# Mutating a nanobody against a bacterial HNH domain-containing protein

The target is a bacterial HNH domain-containing protein: MTTGSENDTDPSGPTCGPELPALLPDQCQLCRRITRKGTTRHHLIPRRCHRNKWFKKRFTREQMQQTIPLCRDCHSAIHRFVPSEKELGRNYGTVQALLSHDRIRDFVAWVRHRR

The starting binder is a nanobody, numbered sequentially along its chain: EVQVVESGGGLVQPGGSLRLSCAASGFTSGSTDRLWAWYRQAPGNQHERVAIIFDDGRIYYPDSVKGRFTISRDNAKNTGYLQMNSLKSEDTAVYYCARQPLLPGESGPLVYWGQGTQVTVSS

Every structure and outcome here reflects a computed view of the interface, not a laboratory measurement.

## 1. D56→W

In this binder, D56→W in CDR2 is predicted to reduce binding. The aspartate forms a salt bridge with target R115, whereas the tryptophan variant cannot be placed reliably. A bulky, neutral ring probably suits that positive charge less well. The starting design remains the running best.

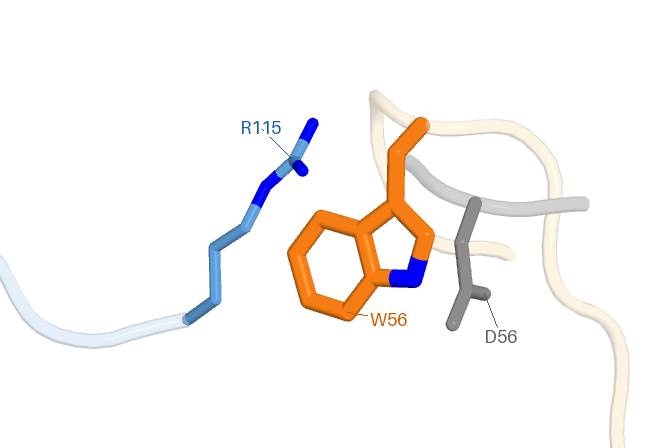
Binder D56→W beside target R115, with the old side chain gray, the new one orange and the target blue. Only one of the repeated predictions is pictured each time, with dashes for its possible hydrogen bonds; the text goes by what most predictions agree on, which may be fewer bonds.

## 2. F54→K and V111→T

The F54→K, V111→T variant is predicted to engage the target less strongly than the running best does. Binder F54 (CDR2) rests against target R36, and binder V111 (CDR3) against target I34. The variant's pose is uncertain. Lysine near arginine may be repelled, but the two mutations are not separated, and the pair is dropped.

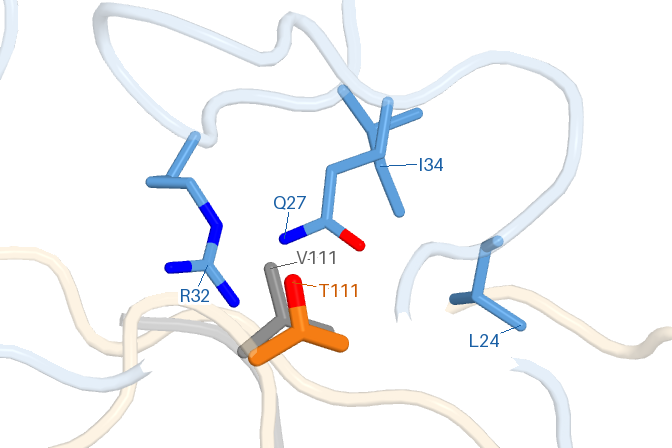
Binder V111→T, laid onto the earlier pose, with target L24, Q27, R32 and I34.

## 3. R34→Y

The R34→Y variant's modelled binding underperforms the running best. Although binder R34 (CDR1) lies near the positive target R33, it hydrogen-bonds to the target backbone at I34, R114 and R115 and leans on R115. Tyrosine yields no dependable pose, perhaps because one hydroxyl cannot replace arginine's several donors. Arginine stays.

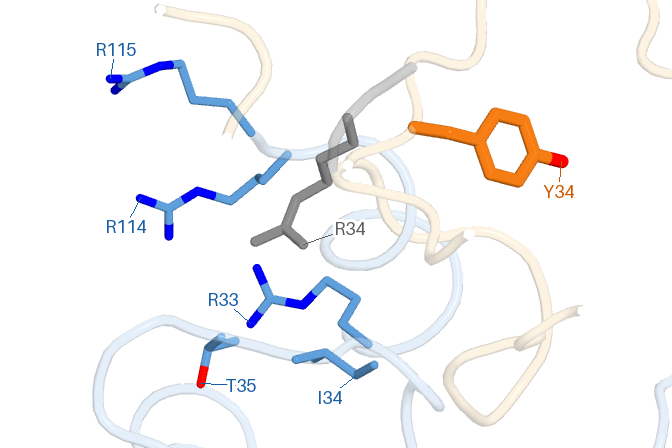
Binder R34→Y, laid onto the earlier pose, with target R33, I34, R114 and R115.

## 4. L35→W

For L35→W, predicted binding is down. Binder L35 (CDR1) makes a hydrophobic contact with target I34, and the tryptophan variant has no well-defined placement. The large, rigid indole may not fit the space that leucine occupies, and it is not kept.

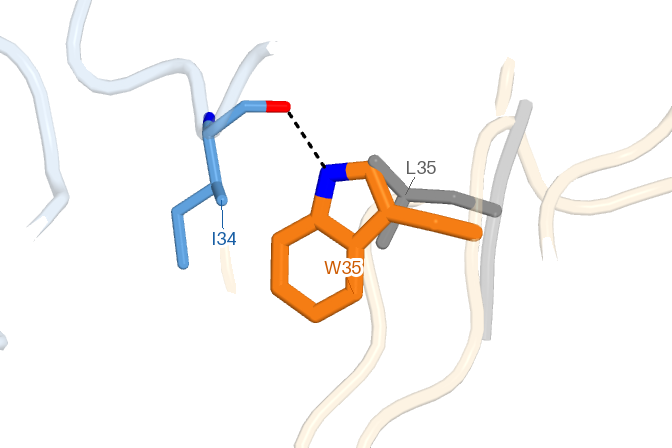
Binder L35→W beside target I34.

## 5. D56→E

In this binder, D56→E is not expected to alter binding appreciably. The longer CDR2 side chain only grazes target R115, and the salt bridge disappears. Set beside the tryptophan result, this suggests that keeping a negative charge or avoiding bulk matters more than that particular bridge. The running best retains aspartate.

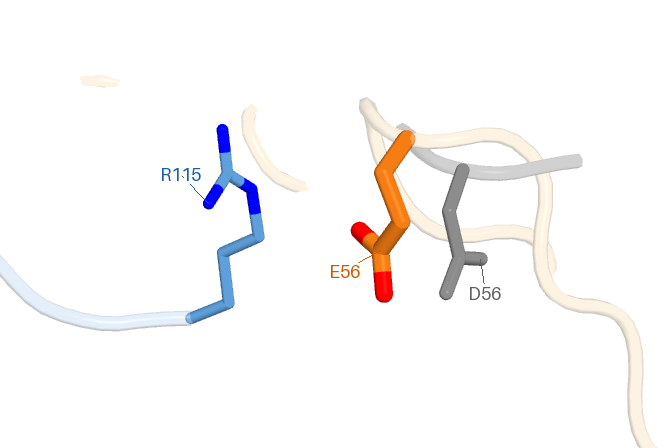
Binder D56→E beside target R115.

## 6. A98→D

The A98→D variant is predicted to engage the target far less strongly than the running best does. Binder A98, at the base of CDR3, lightly contacts target L24; with aspartate, no reliable complex emerges. Burying a charge beside a hydrophobic residue is a likely cost. The mutation is discarded.

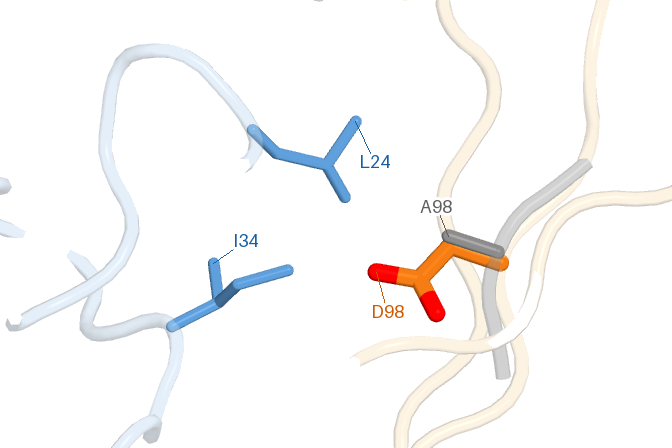
Binder A98→D, laid onto the earlier pose, with target L24 and I34.

## 7. R34→N, Q100→Y and L110→Q

With R34→N, Q100→Y and L110→Q, computed binding falls short of the running best. Binder R34 (CDR1) and Q100 (CDR3) both hydrogen-bond to the backbone of target I34, while binder L110 (CDR3) lies against target R32 and R112. The variant's contacts are unresolved. Lost backbone bonds could explain the decline, but no single mutation can be blamed, and none is kept.

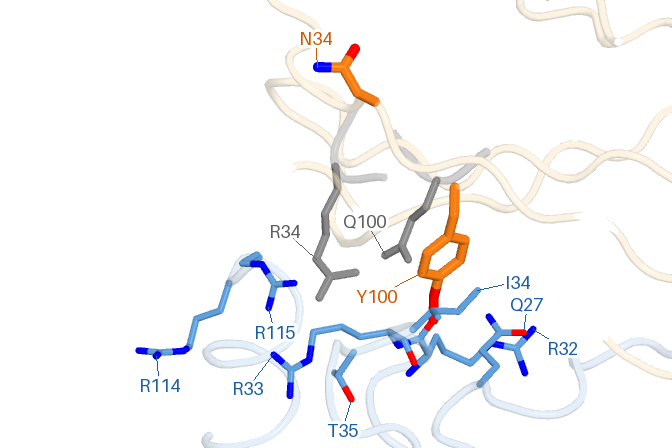
Binder Q100→Y and R34→N, with target R32, R33, I34, R114 and R115.

## 8. R34→H

For R34→H, the prediction is that binding goes down. The variant cannot be positioned with confidence. Histidine is shorter than arginine and mostly neutral, so it probably cannot link CDR1 to the target backbone at both I34 and R114–R115. Arginine again stays.

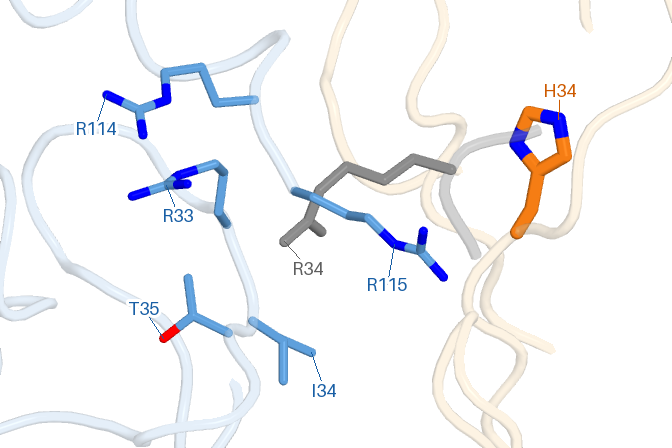
Binder R34→H among target R33, I34, T35, R114 and R115.

## 9. Q100→I and L110→Y

In this binder, Q100→I with L110→Y reduces predicted binding. Isoleucine has no polar group to reproduce glutamine's bond to the backbone of target I34, and tyrosine adds bulk where leucine meets target R32 and R112. With the pose uncertain, either CDR3 mutation could be responsible. Both are dropped.

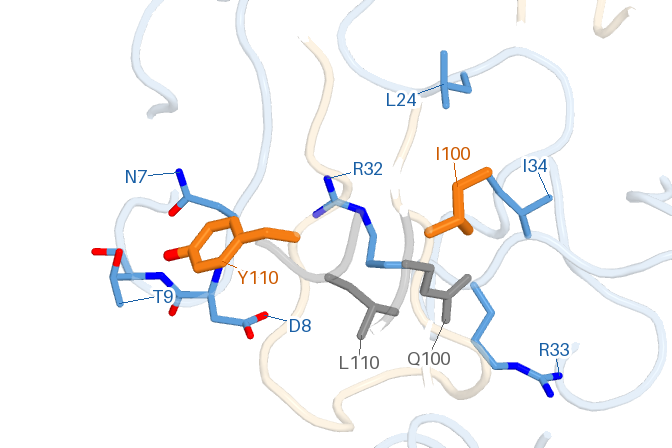
Binder Q100→I and L110→Y, laid onto the earlier pose, with target residues including R32, R33 and I34.

## 10. R34→W, D56→L and L103→Y

The R34→W, D56→L, L103→Y variant is expected to engage the target far less strongly than the running best does. Binder R34 and D56 both hold target R115, while binder L103 (CDR3) merely brushes target H113. No trustworthy pose remains. Removing two partners of R115 together is a plausible cause, though untested on its own, and the design is set aside.

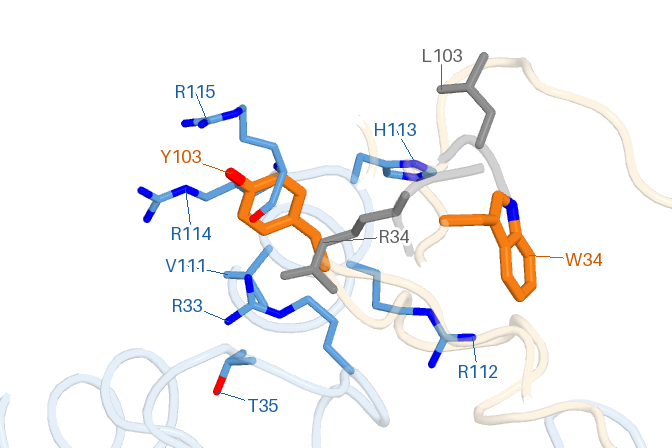
Binder R34→W and L103→Y, laid onto the earlier pose, with target R33, H113, R114 and R115.

## 11. G105→L

The G105→L variant's modelled binding parallels the running best. Neither residue at this CDR3 position keeps contact with the target, but the pose shifts. Binder R34 moves away from target R33 and trades its backbone bond at target I34 for one at H113, while binder W113 meets target P21. These changes appear to balance, and glycine stays.

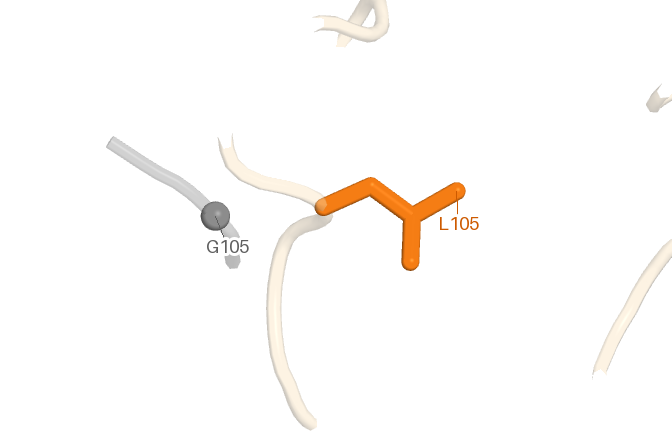
Binder G105→L, with no target residue near enough to draw.

## 12. L35→M

For L35→M, predicted binding is flat. Methionine preserves the CDR1 contact with target I34, presumably because it is flexible and close to leucine in size. Binder Y39 gains a hydrogen bond to the backbone of target P25, while binder Q100 loses its bond to target I34. The mutation is not carried forward.

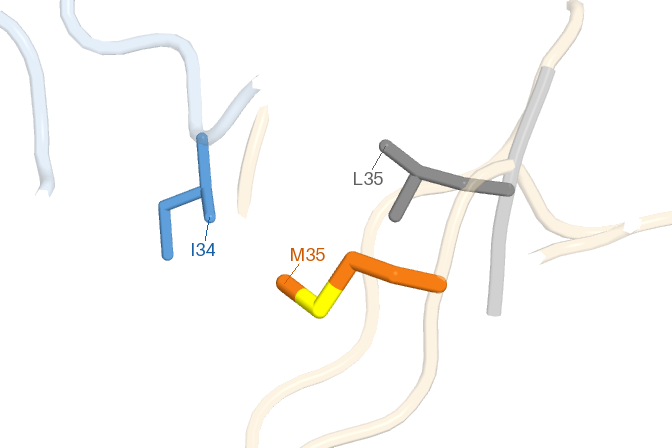
Binder L35→M beside target I34.

## 13. S107→P and V111→T

In this binder, S107→P with V111→T boosts predicted binding. In CDR3, S107 has no lasting target contact, whereas the backbone of P107 hydrogen-bonds to target H113. Binder T111 exchanges valine's contact with target I34 for a hydrogen bond to target Q27. Binder Q100 and P109 also settle against target I34 and R33, respectively.

Proline may stiffen the loop while threonine adds a hydroxyl without extra bulk. V111→T also appears in the less favorable design 2, so its own contribution is unknown. The pair enters the running best.

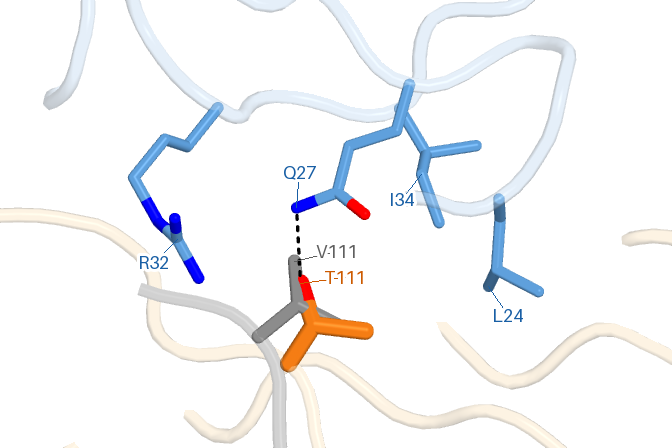
Binder V111→T with target L24, Q27, R32 and I34.

## 14. I52→F and P109→N

The I52→F, P109→N variant is predicted to engage the target far less strongly than the new running best does. Binder I52 (CDR2) just reaches target I34, and binder P109 (CDR3) sits against target R32, R33 and R112. The variant lacks a credible placement. Crowding by phenylalanine, a loosened loop or both may be responsible, and neither mutation is kept.

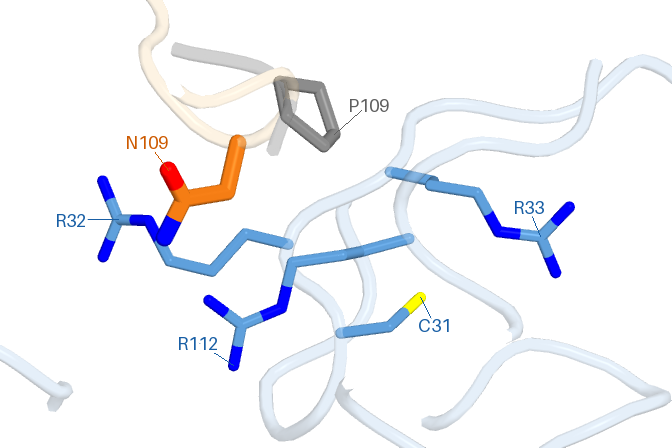
Binder P109→N, laid onto the earlier pose, with target C31, R32, R33 and R112.

## 15. L35→F

The L35→F variant's computed binding underperforms the running best by a wide margin. Leucine's contact with target I34 gives way to an uncertain pose. Since tryptophan also fares poorly and methionine is tolerated, this CDR1 site seems to accept aliphatic chains but not aromatic rings. Leucine stays.

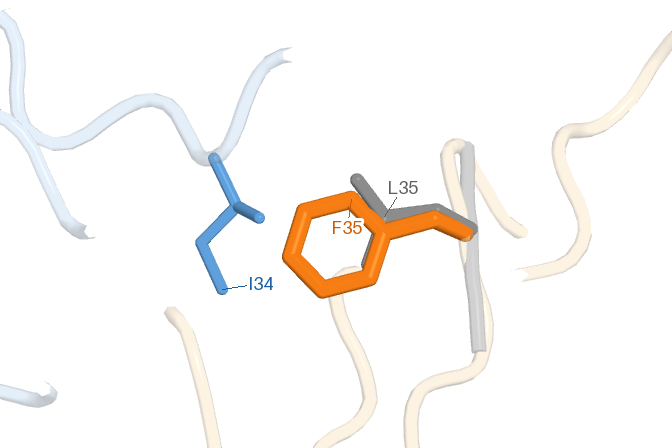
Binder L35→F, laid onto the earlier pose, beside target I34.

## 16. Y60→W, E106→M and G108→M

For Y60→W, E106→M and G108→M together, predicted binding is down. Binder W60 (CDR2) rests on target R36 as tyrosine does. In CDR3, position 106 moves its faint contact from target H113 to R112, and position 108 goes from skimming both to pressing against target R32. Binder R49 gains packing against target D26, but binder P109 loses target R33. These contacts do not clearly explain the decline, and all three mutations are dropped.

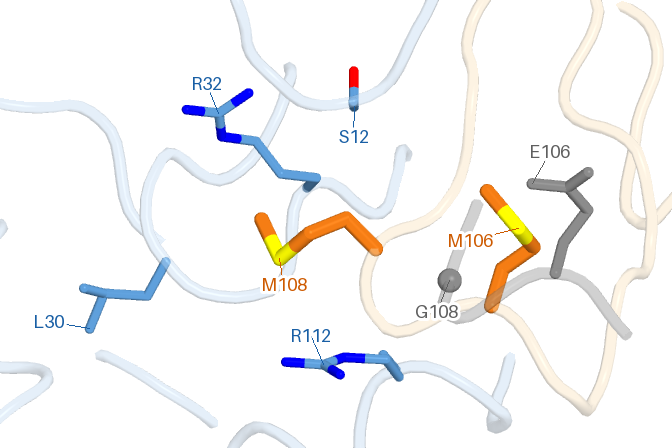
Binder G108→M and E106→M, with the old binder laid onto the new pose, near target S12, L30, R32 and R112.

## 17. I59→T

In this binder, I59→T is predicted to strengthen binding. Neither side chain at this CDR2 position consistently touches the target. The pose shifts, bringing binder D56 snugly against target R115 and parting binder framework residue H47 from target P21. The benefit is presumably indirect, and the mutation joins the running best.

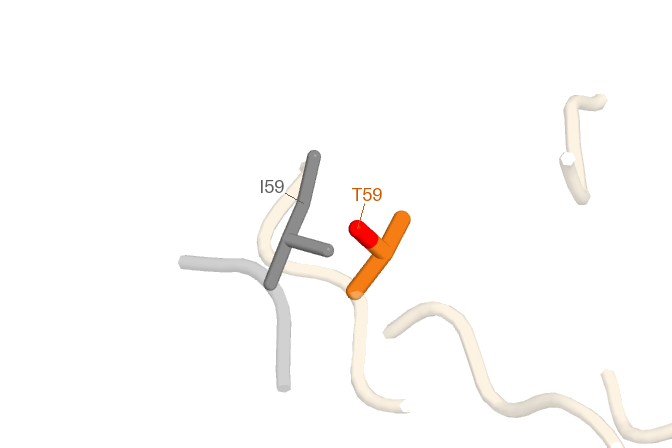
Binder I59→T, with no target residue near enough to draw.

## 18. P101→G

The P101→G variant is expected to engage the target more strongly than the running best does. This CDR3 position has no stable target contact before or after. The pose shifts and binder P109 loses its contact with target R112, which does not explain a gain. Glycine may let the loop relax into a shape that proline forbids. It is carried forward.

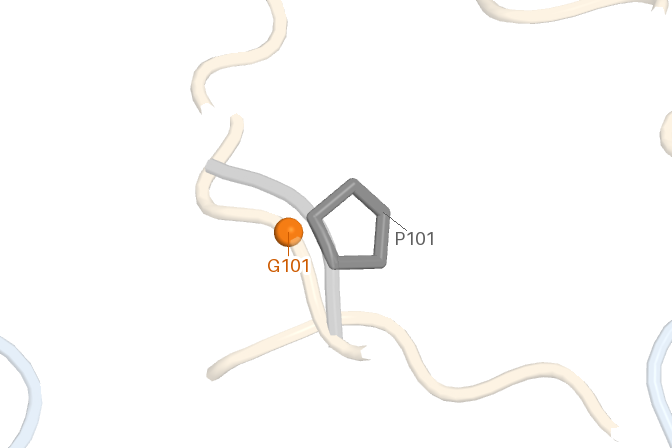
Binder P101→G, with the old binder laid onto the new pose and no target residue near enough to draw.

## 19. T32→R, L102→Y and L110→V

With T32→R, L102→Y and L110→V, modelled binding outperforms the running best. Binder L102 (CDR3) only grazes target R112 and H113, whereas Y102 lies against both and hydrogen-bonds to the R112 backbone. Binder position 32 (CDR1) gains a faint contact with target H113. Binder position 110 (CDR3) by now has no persistent contact as either residue. Tyrosine offers the most visible explanation, but no variant isolates it, and all three mutations are kept.

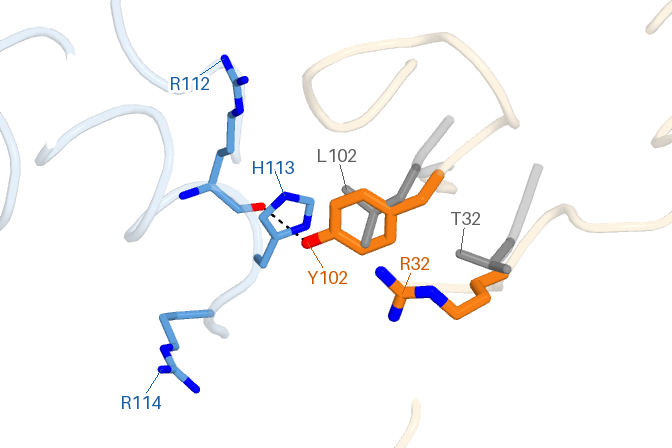
Binder L102→Y and T32→R with target R112, H113 and R114.

## The final design and what the target favors

Design 19 is the best overall: EVQVVESGGGLVQPGGSLRLSCAASGFTSGSRDRLWAWYRQAPGNQHERVAIIFDDGRTYYPDSVKGRFTISRDNAKNTGYLQMNSLKSEDTAVYYCARQGYLPGEPGPVTYWGQGTQVTVSS

It carries T32→R, I59→T, P101→G, L102→Y, S107→P, L110→V and V111→T. Its predicted binding is far better than that of the starting design, and its interface is modelled with confidence.

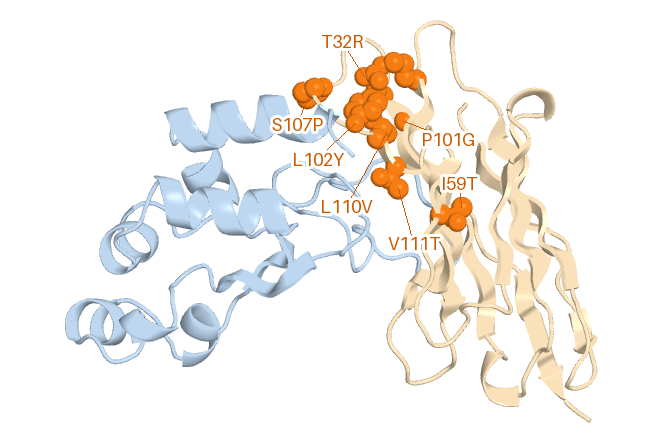
The final complex, with the target pale blue, the binder pale orange and side chains that differ from the start as orange spheres.

The predictions favor preserving the CDR1 and CDR2 contacts with this arginine-rich surface. Binder position 34 prefers arginine, which bonds to the target backbone at I34 and R114. Position 35 suits leucine or methionine against target I34. Acidic binder residues at 55 and 56 pair with target R115, and aromatic binder F54 and Y60 lie against target R36.

The framework also contributes, although these positions are untested. Binder Y39, H47, Y96 and W113 cover target L20, L24 and P25, while binder Y39 and R49 make polar contacts with target D26.

In CDR3, the predictions favor hydrogen-bonding side chains: glutamine at 100 for the backbone of target R32 and I34, tyrosine at 102 for that of target R112, and threonine at 111 for target Q27. Binder prolines at 107 and 109 also meet target R112. The evidence for all of these comes from combined mutations. Binder T59 and G101 each help as single changes, apparently by adjusting the pose without touching the target.

The predictions disfavor aromatic rings at binder positions 34 and 35, tryptophan at 56 and aspartate at 98. Less certainly, they also argue against replacing binder F54, Q100 or P109.